# Exploring an antibody interface with a SirA-like protein

The target was a bacterial SirA-like protein: MNSRSEPNAKFDGGETGCGELLLDLLLFMRQQPADAVVEVRALDAGAPLEIPAWCRLTKHELISMDHPLYIIKKPDQNGNSNE

The starting binder was an antibody Fv, with its heavy chain (HC) and light chain (LC) each numbered sequentially: VH: EVQLQESGPSLVKPSQTLSLTCSVTGDSITSSSWSWIRKFPGNKLEYMGYILFFGVTNYHPSLKSRISITRDTSKNQHYLQLSSVTTEDTATYYCANIGLEYWGEGTLVTVSA VL: DIVLTQSPATLSVTPGDSVSLSCRASQSINKNLHWYQQKSHESPRLLIKYAKILASGIPSRFSGSGSGTDFTLSINSVETEDFGMYFCQQLGYEPVTFGGGTKLEIK

Predicted starting complex, target first:
Amino acid sequence: MNSRSEPNAKFDGGETGCGELLLDLLLFMRQQPADAVVEVRALDAGAPLEIPAWCRLTKHELISMDHPLYIIKKPDQNGNSNE
Amino acid sequence: EVQLQESGPSLVKPSQTLSLTCSVTGDSITSSSWSWIRKFPGNKLEYMGYILFFGVTNYHPSLKSRISITRDTSKNQHYLQLSSVTTEDTATYYCANIGLEYWGEGTLVTVSA
Amino acid sequence: DIVLTQSPATLSVTPGDSVSLSCRASQSINKNLHWYQQKSHESPRLLIKYAKILASGIPSRFSGSGSGTDFTLSINSVETEDFGMYFCQQLGYEPVTFGGGTKLEIK
Repeated sequence: MNSRSEPNAKFDGGETGCGELLLDLLLFMRQQPADAVVEVRALDAGAPLEIPAWCRLTKHELISMDHPLYIIKKPDQNGNSNE
Repeated sequence: EVQLQESGPSLVKPSQTLSLTCSVTGDSITSSSWSWIRKFPGNKLEYMGYILFFGVTNYHPSLKSRISITRDTSKNQHYLQLSSVTTEDTATYYCANIGLEYWGEGTLVTVSA
Repeated sequence: DIVLTQSPATLSVTPGDSVSLSCRASQSINKNLHWYQQKSHESPRLLIKYAKILASGIPSRFSGSGSGTDFTLSINSVETEDFGMYFCQQLGYEPVTFGGGTKLEIK
């Protein structure tokens, strides 16, 4: 099943903020396949800065941002060569 | 119940580096991202930049060549350094969480010869 | 950079009046507009988040409206403790920017 118009998975960060939010998101995305499209829900007030910055750092594509919902795409580097 | 408090010199000479400390109580700084903001005479607010939990920073374009935001997670502190100051850097400096929900008391820094 | 233009610069009113403060963004920021109050000798206080959501502990006489580029902060029946500066602020389109402020003062 390819990612087309619907996300492959959903991550609900709830009201978790700052570093805990970003750590939880990192761990969640590590479990996702390459190119996965994930809907992120983040209620934290800082999310509009933190989610885009996290995407830049981790090379995820930020497809859309409409707080509290963010659509991100995992990079095509799925780690087949090292895991 | 996050509490933030700025500290540092209230008077800095032109061309020097302004250095401020924000001390955070009530939450662990290791799980938080932090901002610096300043308010000029005349009530103009400027967002200076932030530091994320992982240490990644982003700065206002007008300040990029002179600003550094760092942190020490073991002390629950984060720091602002602004180099090569002029009298136009005279302002009240605030630290805040990245979402700008909780602000420190602010500290007036005057740049004067 | 997104420019937030607040108007009027100063608004002189009598306690009990109802007022509206305007903030206009230079491009659409959807609902990513927040309102702050700053009284003399105090730090900014968050009033409204995401255009319309009242922050915790803020009296119901404050309300926000708008989306896109045009936003309004309304104060229904101004009280004496409401005089001070009001700033709009957008968060989520870097760099983060503030409006120039509206001073609410007693007539």

All structures and binding outcomes described here were predicted by computer rather than measured.

## 1. HC Y50V

The binder was altered by HC Y50V, and its predicted grip on the target stayed about the same. HC Tyr50 had rested against target Leu49 and hydrogen-bonded to target Arg56, while the shorter valine kept neither contact. New contacts may have compensated: HC Phe53 made a backbone hydrogen bond to target Glu50, and HC Ile98 met target Gly46. The starting design remained the template, the best design so far and the base for the next variant.

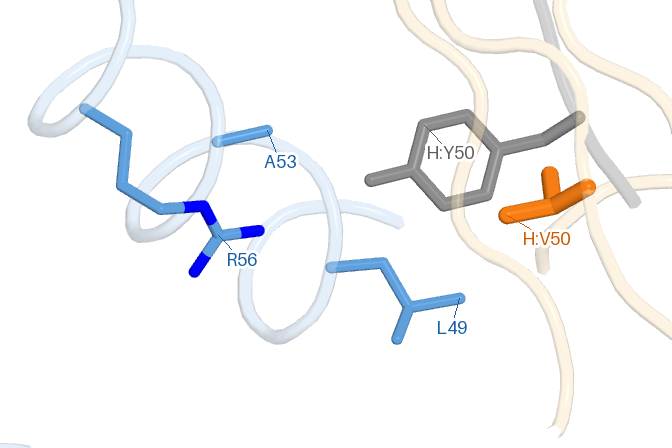
HC Y50V, with the old side chain in gray, the new one in orange, and target Leu49, Ala53 and Arg56 in blue. These views use one predicted model apiece and draw its polar contacts as dashes; the text goes by what most predictions agree on, which may be fewer bonds.

## 2. LC E94D

Next came LC E94D, whose modelled binding was weaker than the template's. LC Glu94 had lain against target Leu49 and formed a salt bridge with target Arg56. Aspartate kept the charge but only grazed the leucine and lost the bridge, probably because it is one carbon shorter. HC Val56 also lost touch with target Leu57, and the change was dropped.

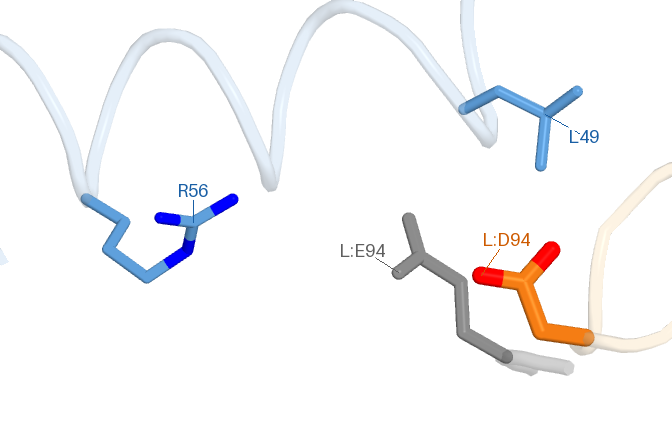
LC E94D beside target Leu49 and Arg56.

## 3. HC S32N/L52G/G99L

Following HC S32N/L52G/G99L, the binder was predicted to bind far less tightly. In the template, HC Ser32 touched target Cys18, HC Leu52 leaned on target Glu50, and HC Gly99 brushed target Ala45 and Gly46. The variant could not be placed reliably on the target, so there were no new contacts to compare. Leucine may have crowded the space that glycine had occupied, but no single change could be blamed. All three were discarded.

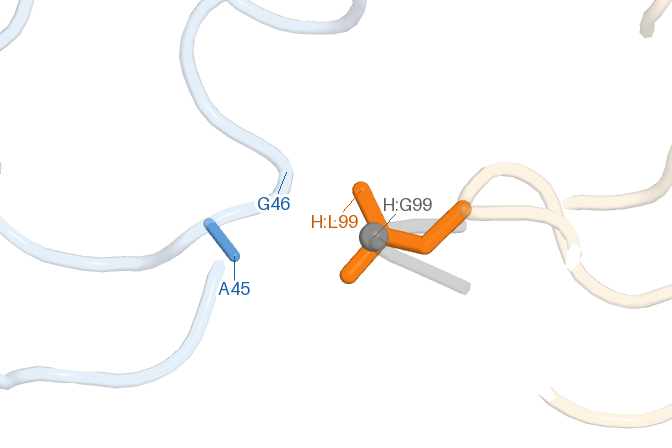
HC G99L with target Ala45 and Gly46.

## 4. HC S33V/F53N/G99I

The affinity of HC S33V/F53N/G99I was estimated to be far below the template's. No dependable bound arrangement emerged. Valine lacks the hydroxyl with which HC Ser33 could hydrogen-bond to target Glu50, and asparagine lacks the ring that HC Phe53 had laid against target Gly19 and Leu23. Isoleucine also added bulk at HC position 99, near target Ala45 and Gly46. Any of these could have contributed, and the template was retained.

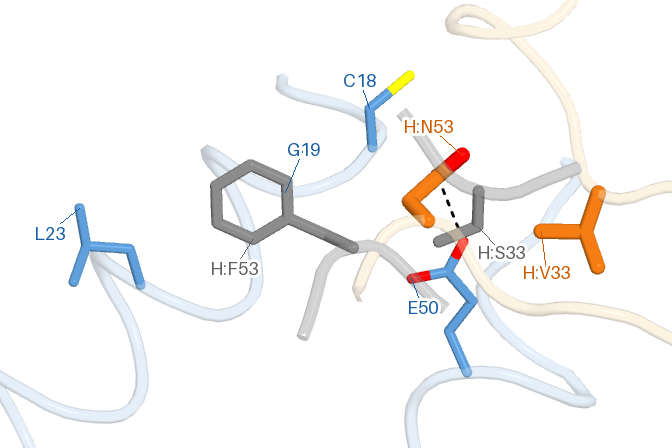
HC S33V/F53N with target Cys18, Gly19, Leu23 and Glu50.

## 5. HC L52T

Set against the template, HC L52T was a stronger predicted binder. Threonine sat against target Glu50, as leucine had, and the gains appeared nearby in the same loop, CDR-H2. HC Phe53 formed a backbone hydrogen bond to target Glu50, and HC Val56 reached target Ala53. A smaller, more polar side chain may have suited the neighbouring glutamate and let the loop settle against the target helix. This variant became the template.

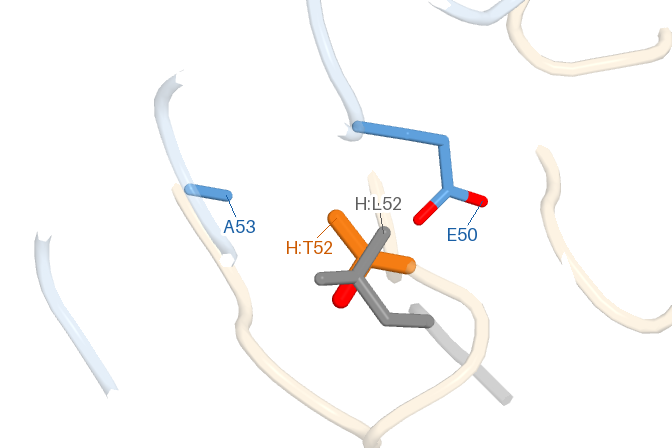
HC L52T next to target Glu50 and Ala53.

## 6. HC S33D

The change HC S33D greatly loosened the binder's computed hold on the target. HC Ser33 had hydrogen-bonded to target Glu50, whereas the aspartate variant yielded no trustworthy complex. Replacing a hydrogen-bond donor with a negative charge, directly opposite another negative charge, probably turned attraction into repulsion. Serine stayed.

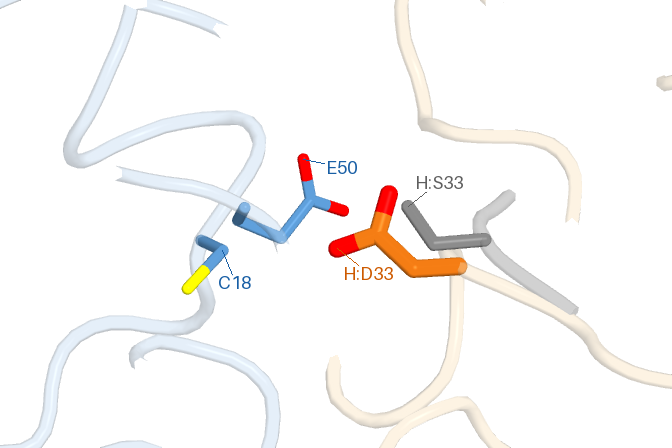
HC S33D, overlaid on the template's pose, with target Cys18 and Glu50.

## 7. HC S31T

For HC S31T, predicted binding was on par with the template's. The backbone of HC Ser31 had hydrogen-bonded to that of target Gly19 in the starting design, but in the current template it had no lasting contact. Threonine made none either, so its extra methyl group apparently mattered little. The change was not kept.

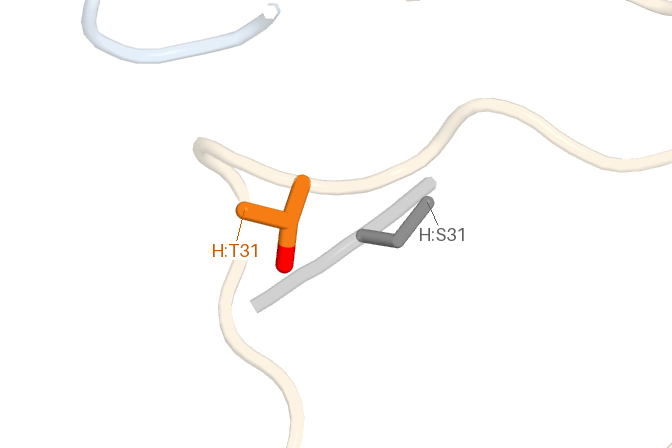
HC S31T, with no target residue near enough to be drawn.

## 8. LC Y93T

After LC Y93T, the binder was expected to bind about as tightly as the template. Neither residue at this CDR-L3 position engaged the target consistently. Elsewhere, LC Tyr50 gained hydrogen bonds to the backbone of target Asp44 and Ala45 and nestled against the latter, while HC Phe53 lost its backbone hydrogen bond to target Glu50. These shifts may have cancelled out, and the template stood.

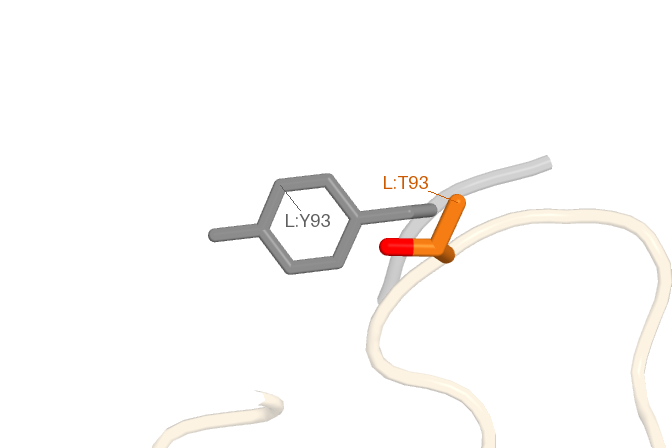
LC Y93T, with no target residue within drawing range.

## 9. HC F53L

The estimated affinity of HC F53L was lower than the template's. Leucine still touched target Gly19 and Leu23, but the backbone hydrogen bond to target Glu50 disappeared, as did the contact between HC Thr52 and that glutamate. Being hydrophobic was apparently not enough here, and the broad aromatic ring may have helped to position the loop. Phenylalanine was retained.

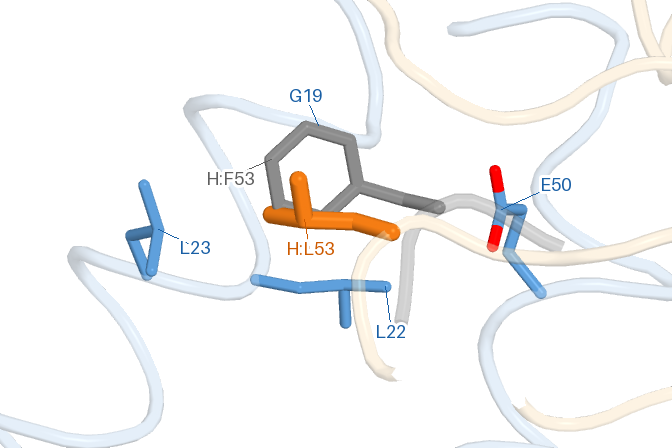
HC F53L among target Gly19, Leu22, Leu23 and Glu50.

## 10. HC G99E

Compared with the template, HC G99E was modelled as a far weaker binder. The glycine, in CDR-H3, had only skimmed target Ala45 and Gly46. Glutamate pressed against that alanine, which HC Glu101 no longer did, and brought a negative charge close to target Asp44. Repulsion was a likely cause. Size may also have mattered, since the leucine and isoleucine variants fared badly too, although both carried other changes. Glycine stayed.

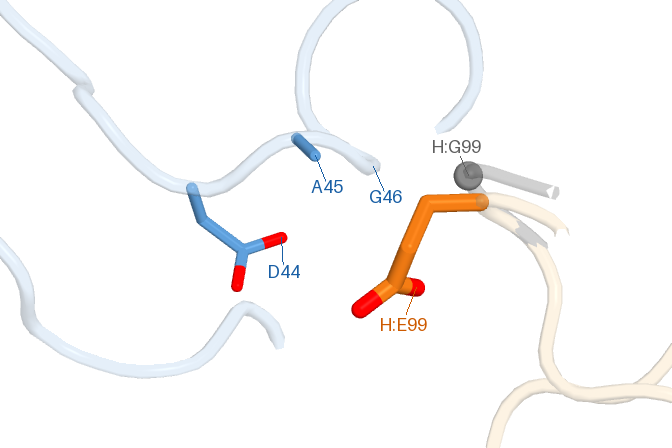
HC G99E beside target Asp44, Ala45 and Gly46.

## 11. LC E94W

The binder was given LC E94W, and its predicted grip loosened. Both glutamate and tryptophan lay against target Leu49. The earlier salt bridge to target Arg56 was not a steady feature of this template, so the visible loss lay elsewhere, in the backbone hydrogen bond from HC Phe53 to target Glu50. Together with the aspartate result, this suggested that glutamate's combination of length and charge suited the site. The change was rejected.

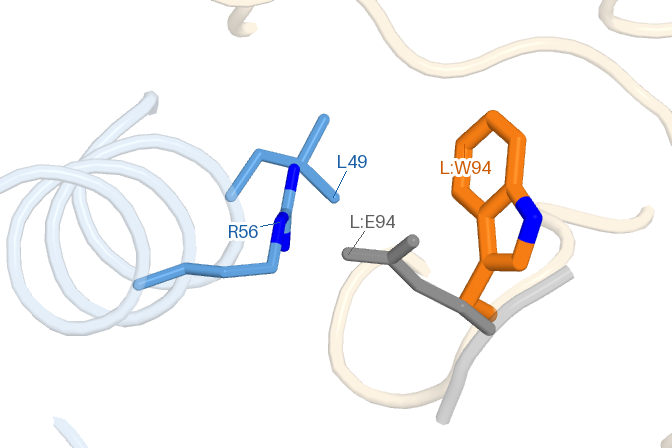
LC E94W with target Leu49 and Arg56.

## 12. LC Y50M/L91D/Y93N

The next variant was LC Y50M/L91D/Y93N, and its computed binding was stronger than the template's. LC Met50 rested on target His67, as tyrosine had. LC Leu91 had touched target Leu49, whereas its replacement, aspartate, sat against target Pro48. LC position 93 still had no regular partner on the target. These modest differences did not clearly explain the gain, and no change could be credited alone. All three went into the new template.

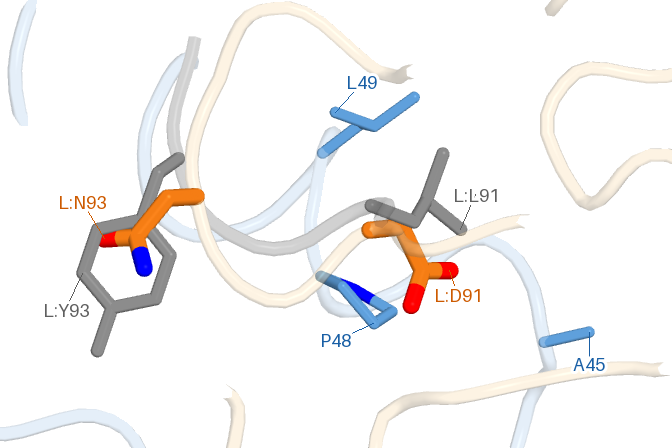
LC L91D/Y93N with target Ala45, Pro48 and Leu49.

## 13. HC Y50T

Following HC Y50T, the binder was expected to hold the target far less tightly. HC Tyr50 had still been contacting target Leu49 and hydrogen-bonding to target Arg56, and with threonine no reliable binding position was found. Losing the ring was not a full explanation, because the similarly sized valine had been tolerated in the starting design. Threonine's polarity may have been unwelcome, or this template may have depended more on the tyrosine, which was kept.

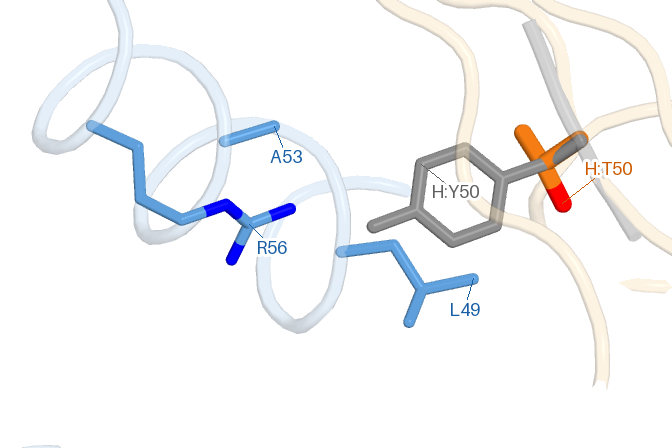
HC Y50T, superimposed on the template's pose, with target Leu49, Ala53 and Arg56.

## 14. HC N58R

The affinity of HC N58R was predicted to be much lower than the template's. HC Asn58 had made glancing contact with target Arg56. With arginine, the binder docked differently, and the new side chain just brushed target Ser64 and Ile71. A long, positive side chain beside the target's own arginine probably disfavoured the original arrangement. The template was unchanged.

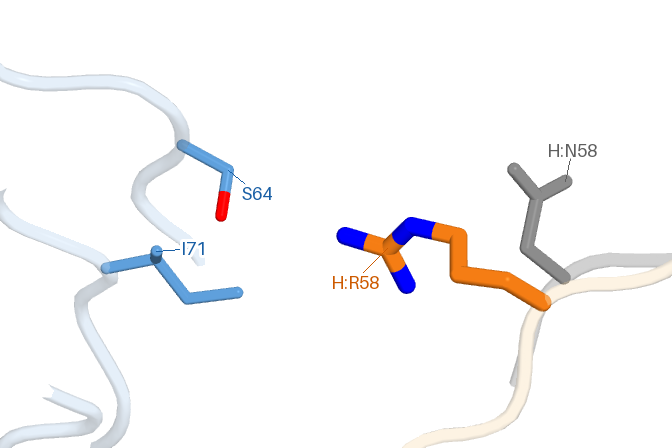
HC N58R with target Ser64 and Ile71, the old binder laid onto the new pose.

## 15. HC N58G

Set beside the template, HC N58G was a stronger binder in the prediction. Asparagine's faint contact with target Arg56 vanished and glycine added nothing in its place, so the contacts did not account for the gain. One reading that also fitted the arginine variant was that the target's Arg56 benefited from free space here. This variant became the template.

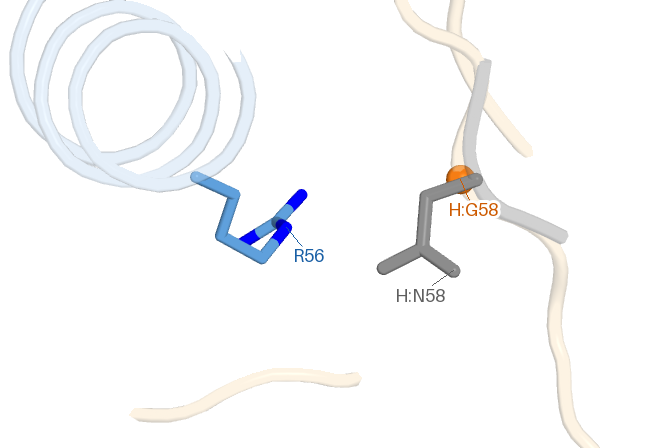
HC N58G near target Arg56.

## 16. LC I29V

Altering the binder by LC I29V left its modelled grip much as it was. Neither isoleucine nor valine at this CDR-L1 position maintained contact with the target, so trimming one carbon presumably had little effect on the interface. The change was not carried forward.

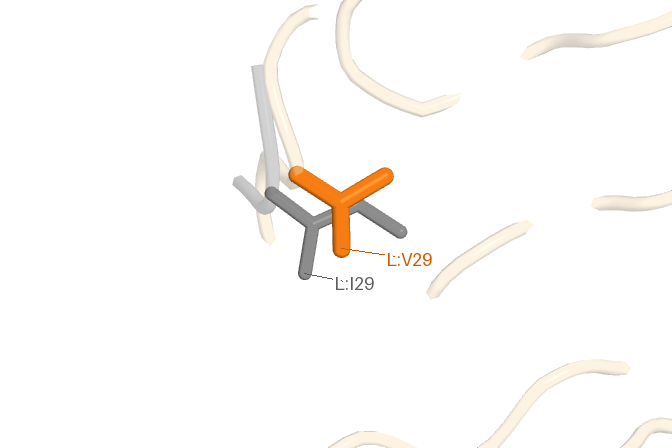
LC I29V, with no target residue close enough to show.

## 17. HC Y50S/F53Y/V56I

For HC Y50S/F53Y/V56I, predicted binding was far weaker than the template's. Serine at HC position 50 lost tyrosine's contacts with target Leu49 and Arg56. HC Phe53 had covered target Gly19, Leu22 and Leu23 and made a backbone hydrogen bond to target Glu50, but tyrosine there merely grazed target Leu23. HC Ile56 kept valine's contact with target Leu57 but not with target Ala53.

The binder also shifted, and LC Glu94 came away from target Leu49. Disturbing several CDR-H2 contacts at once probably unsettled the interface, though the effects could not be separated. None of the changes was kept.

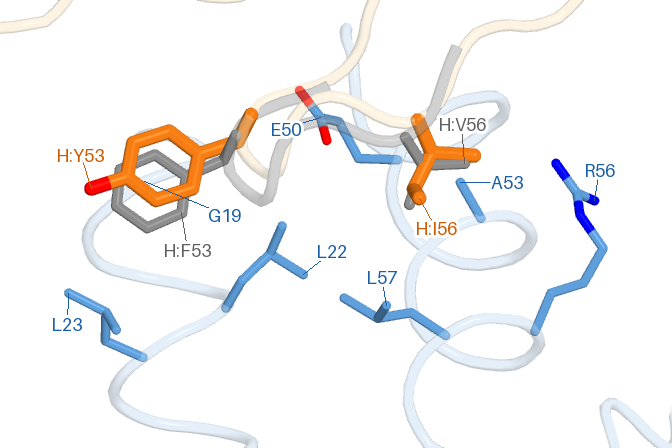
HC F53Y/V56I with target Gly19, Leu22, Leu23, Glu50, Ala53, Arg56 and Leu57.

## The final design

The best design was variant 15, which carried HC L52T/N58G and LC Y50M/L91D/Y93N and was predicted to bind far better than the starting design.

Its sequence was: VH: EVQLQESGPSLVKPSQTLSLTCSVTGDSITSSSWSWIRKFPGNKLEYMGYITFFGVTGYHPSLKSRISITRDTSKNQHYLQLSSVTTEDTATYYCANIGLEYWGEGTLVTVSA VL: DIVLTQSPATLSVTPGDSVSLSCRASQSINKNLHWYQQKSHESPRLLIKMAKILASGIPSRFSGSGSGTDFTLSINSVETEDFGMYFCQQDGNEPVTFGGGTKLEIK

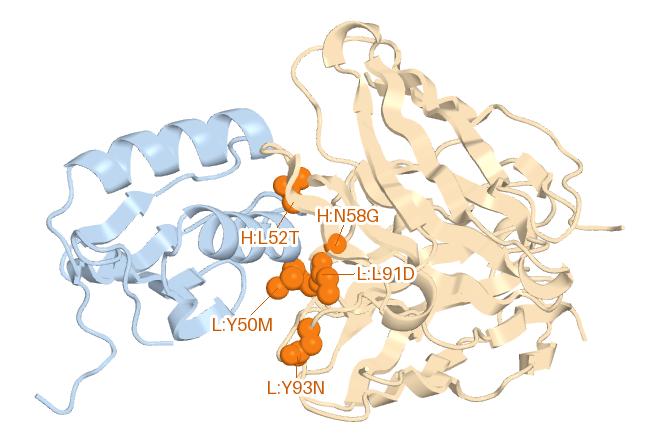
The final complex, with the target in pale blue, the binder in pale orange, and side chains that differ from the start as orange spheres.

## What this target wants from a binder

The predictions favoured a largely hydrophobic CDR-H2 against the target's helices. In the confidently modelled final interface, HC Phe53 covered target Gly19, Leu22 and Leu23, while HC Phe54 met the same leucines along with target Trp54 and Leu57. HC Val56 lay against target Ala53 and Leu57. Target Leu49 was another hub, surrounded by HC Tyr50, HC Ile98, LC Glu94 and LC Val96.

Around target Glu50, the predictions preferred small, neutral, polar residues: HC Ser33 as a hydrogen-bond partner and HC Thr52 alongside, supported by the backbone of HC Phe53. Target Arg56 was best served by a hydrogen bond from HC Tyr50, a salt bridge from LC Glu94 and glycine at HC position 58. The light chain added a hydrogen bond from LC Asn30 to target Asp66, with LC Met50 on target His67 and LC Asp91 on target Pro48, although those last two were tested only as part of a group.

The predictions argued against adding negative charge at HC positions 33 and 99, near target Glu50 and Asp44, or positive charge at HC position 58, near target Arg56. They also favoured leaving HC Gly99 small, keeping HC Phe53 and LC Glu94, and avoiding small polar replacements for HC Tyr50.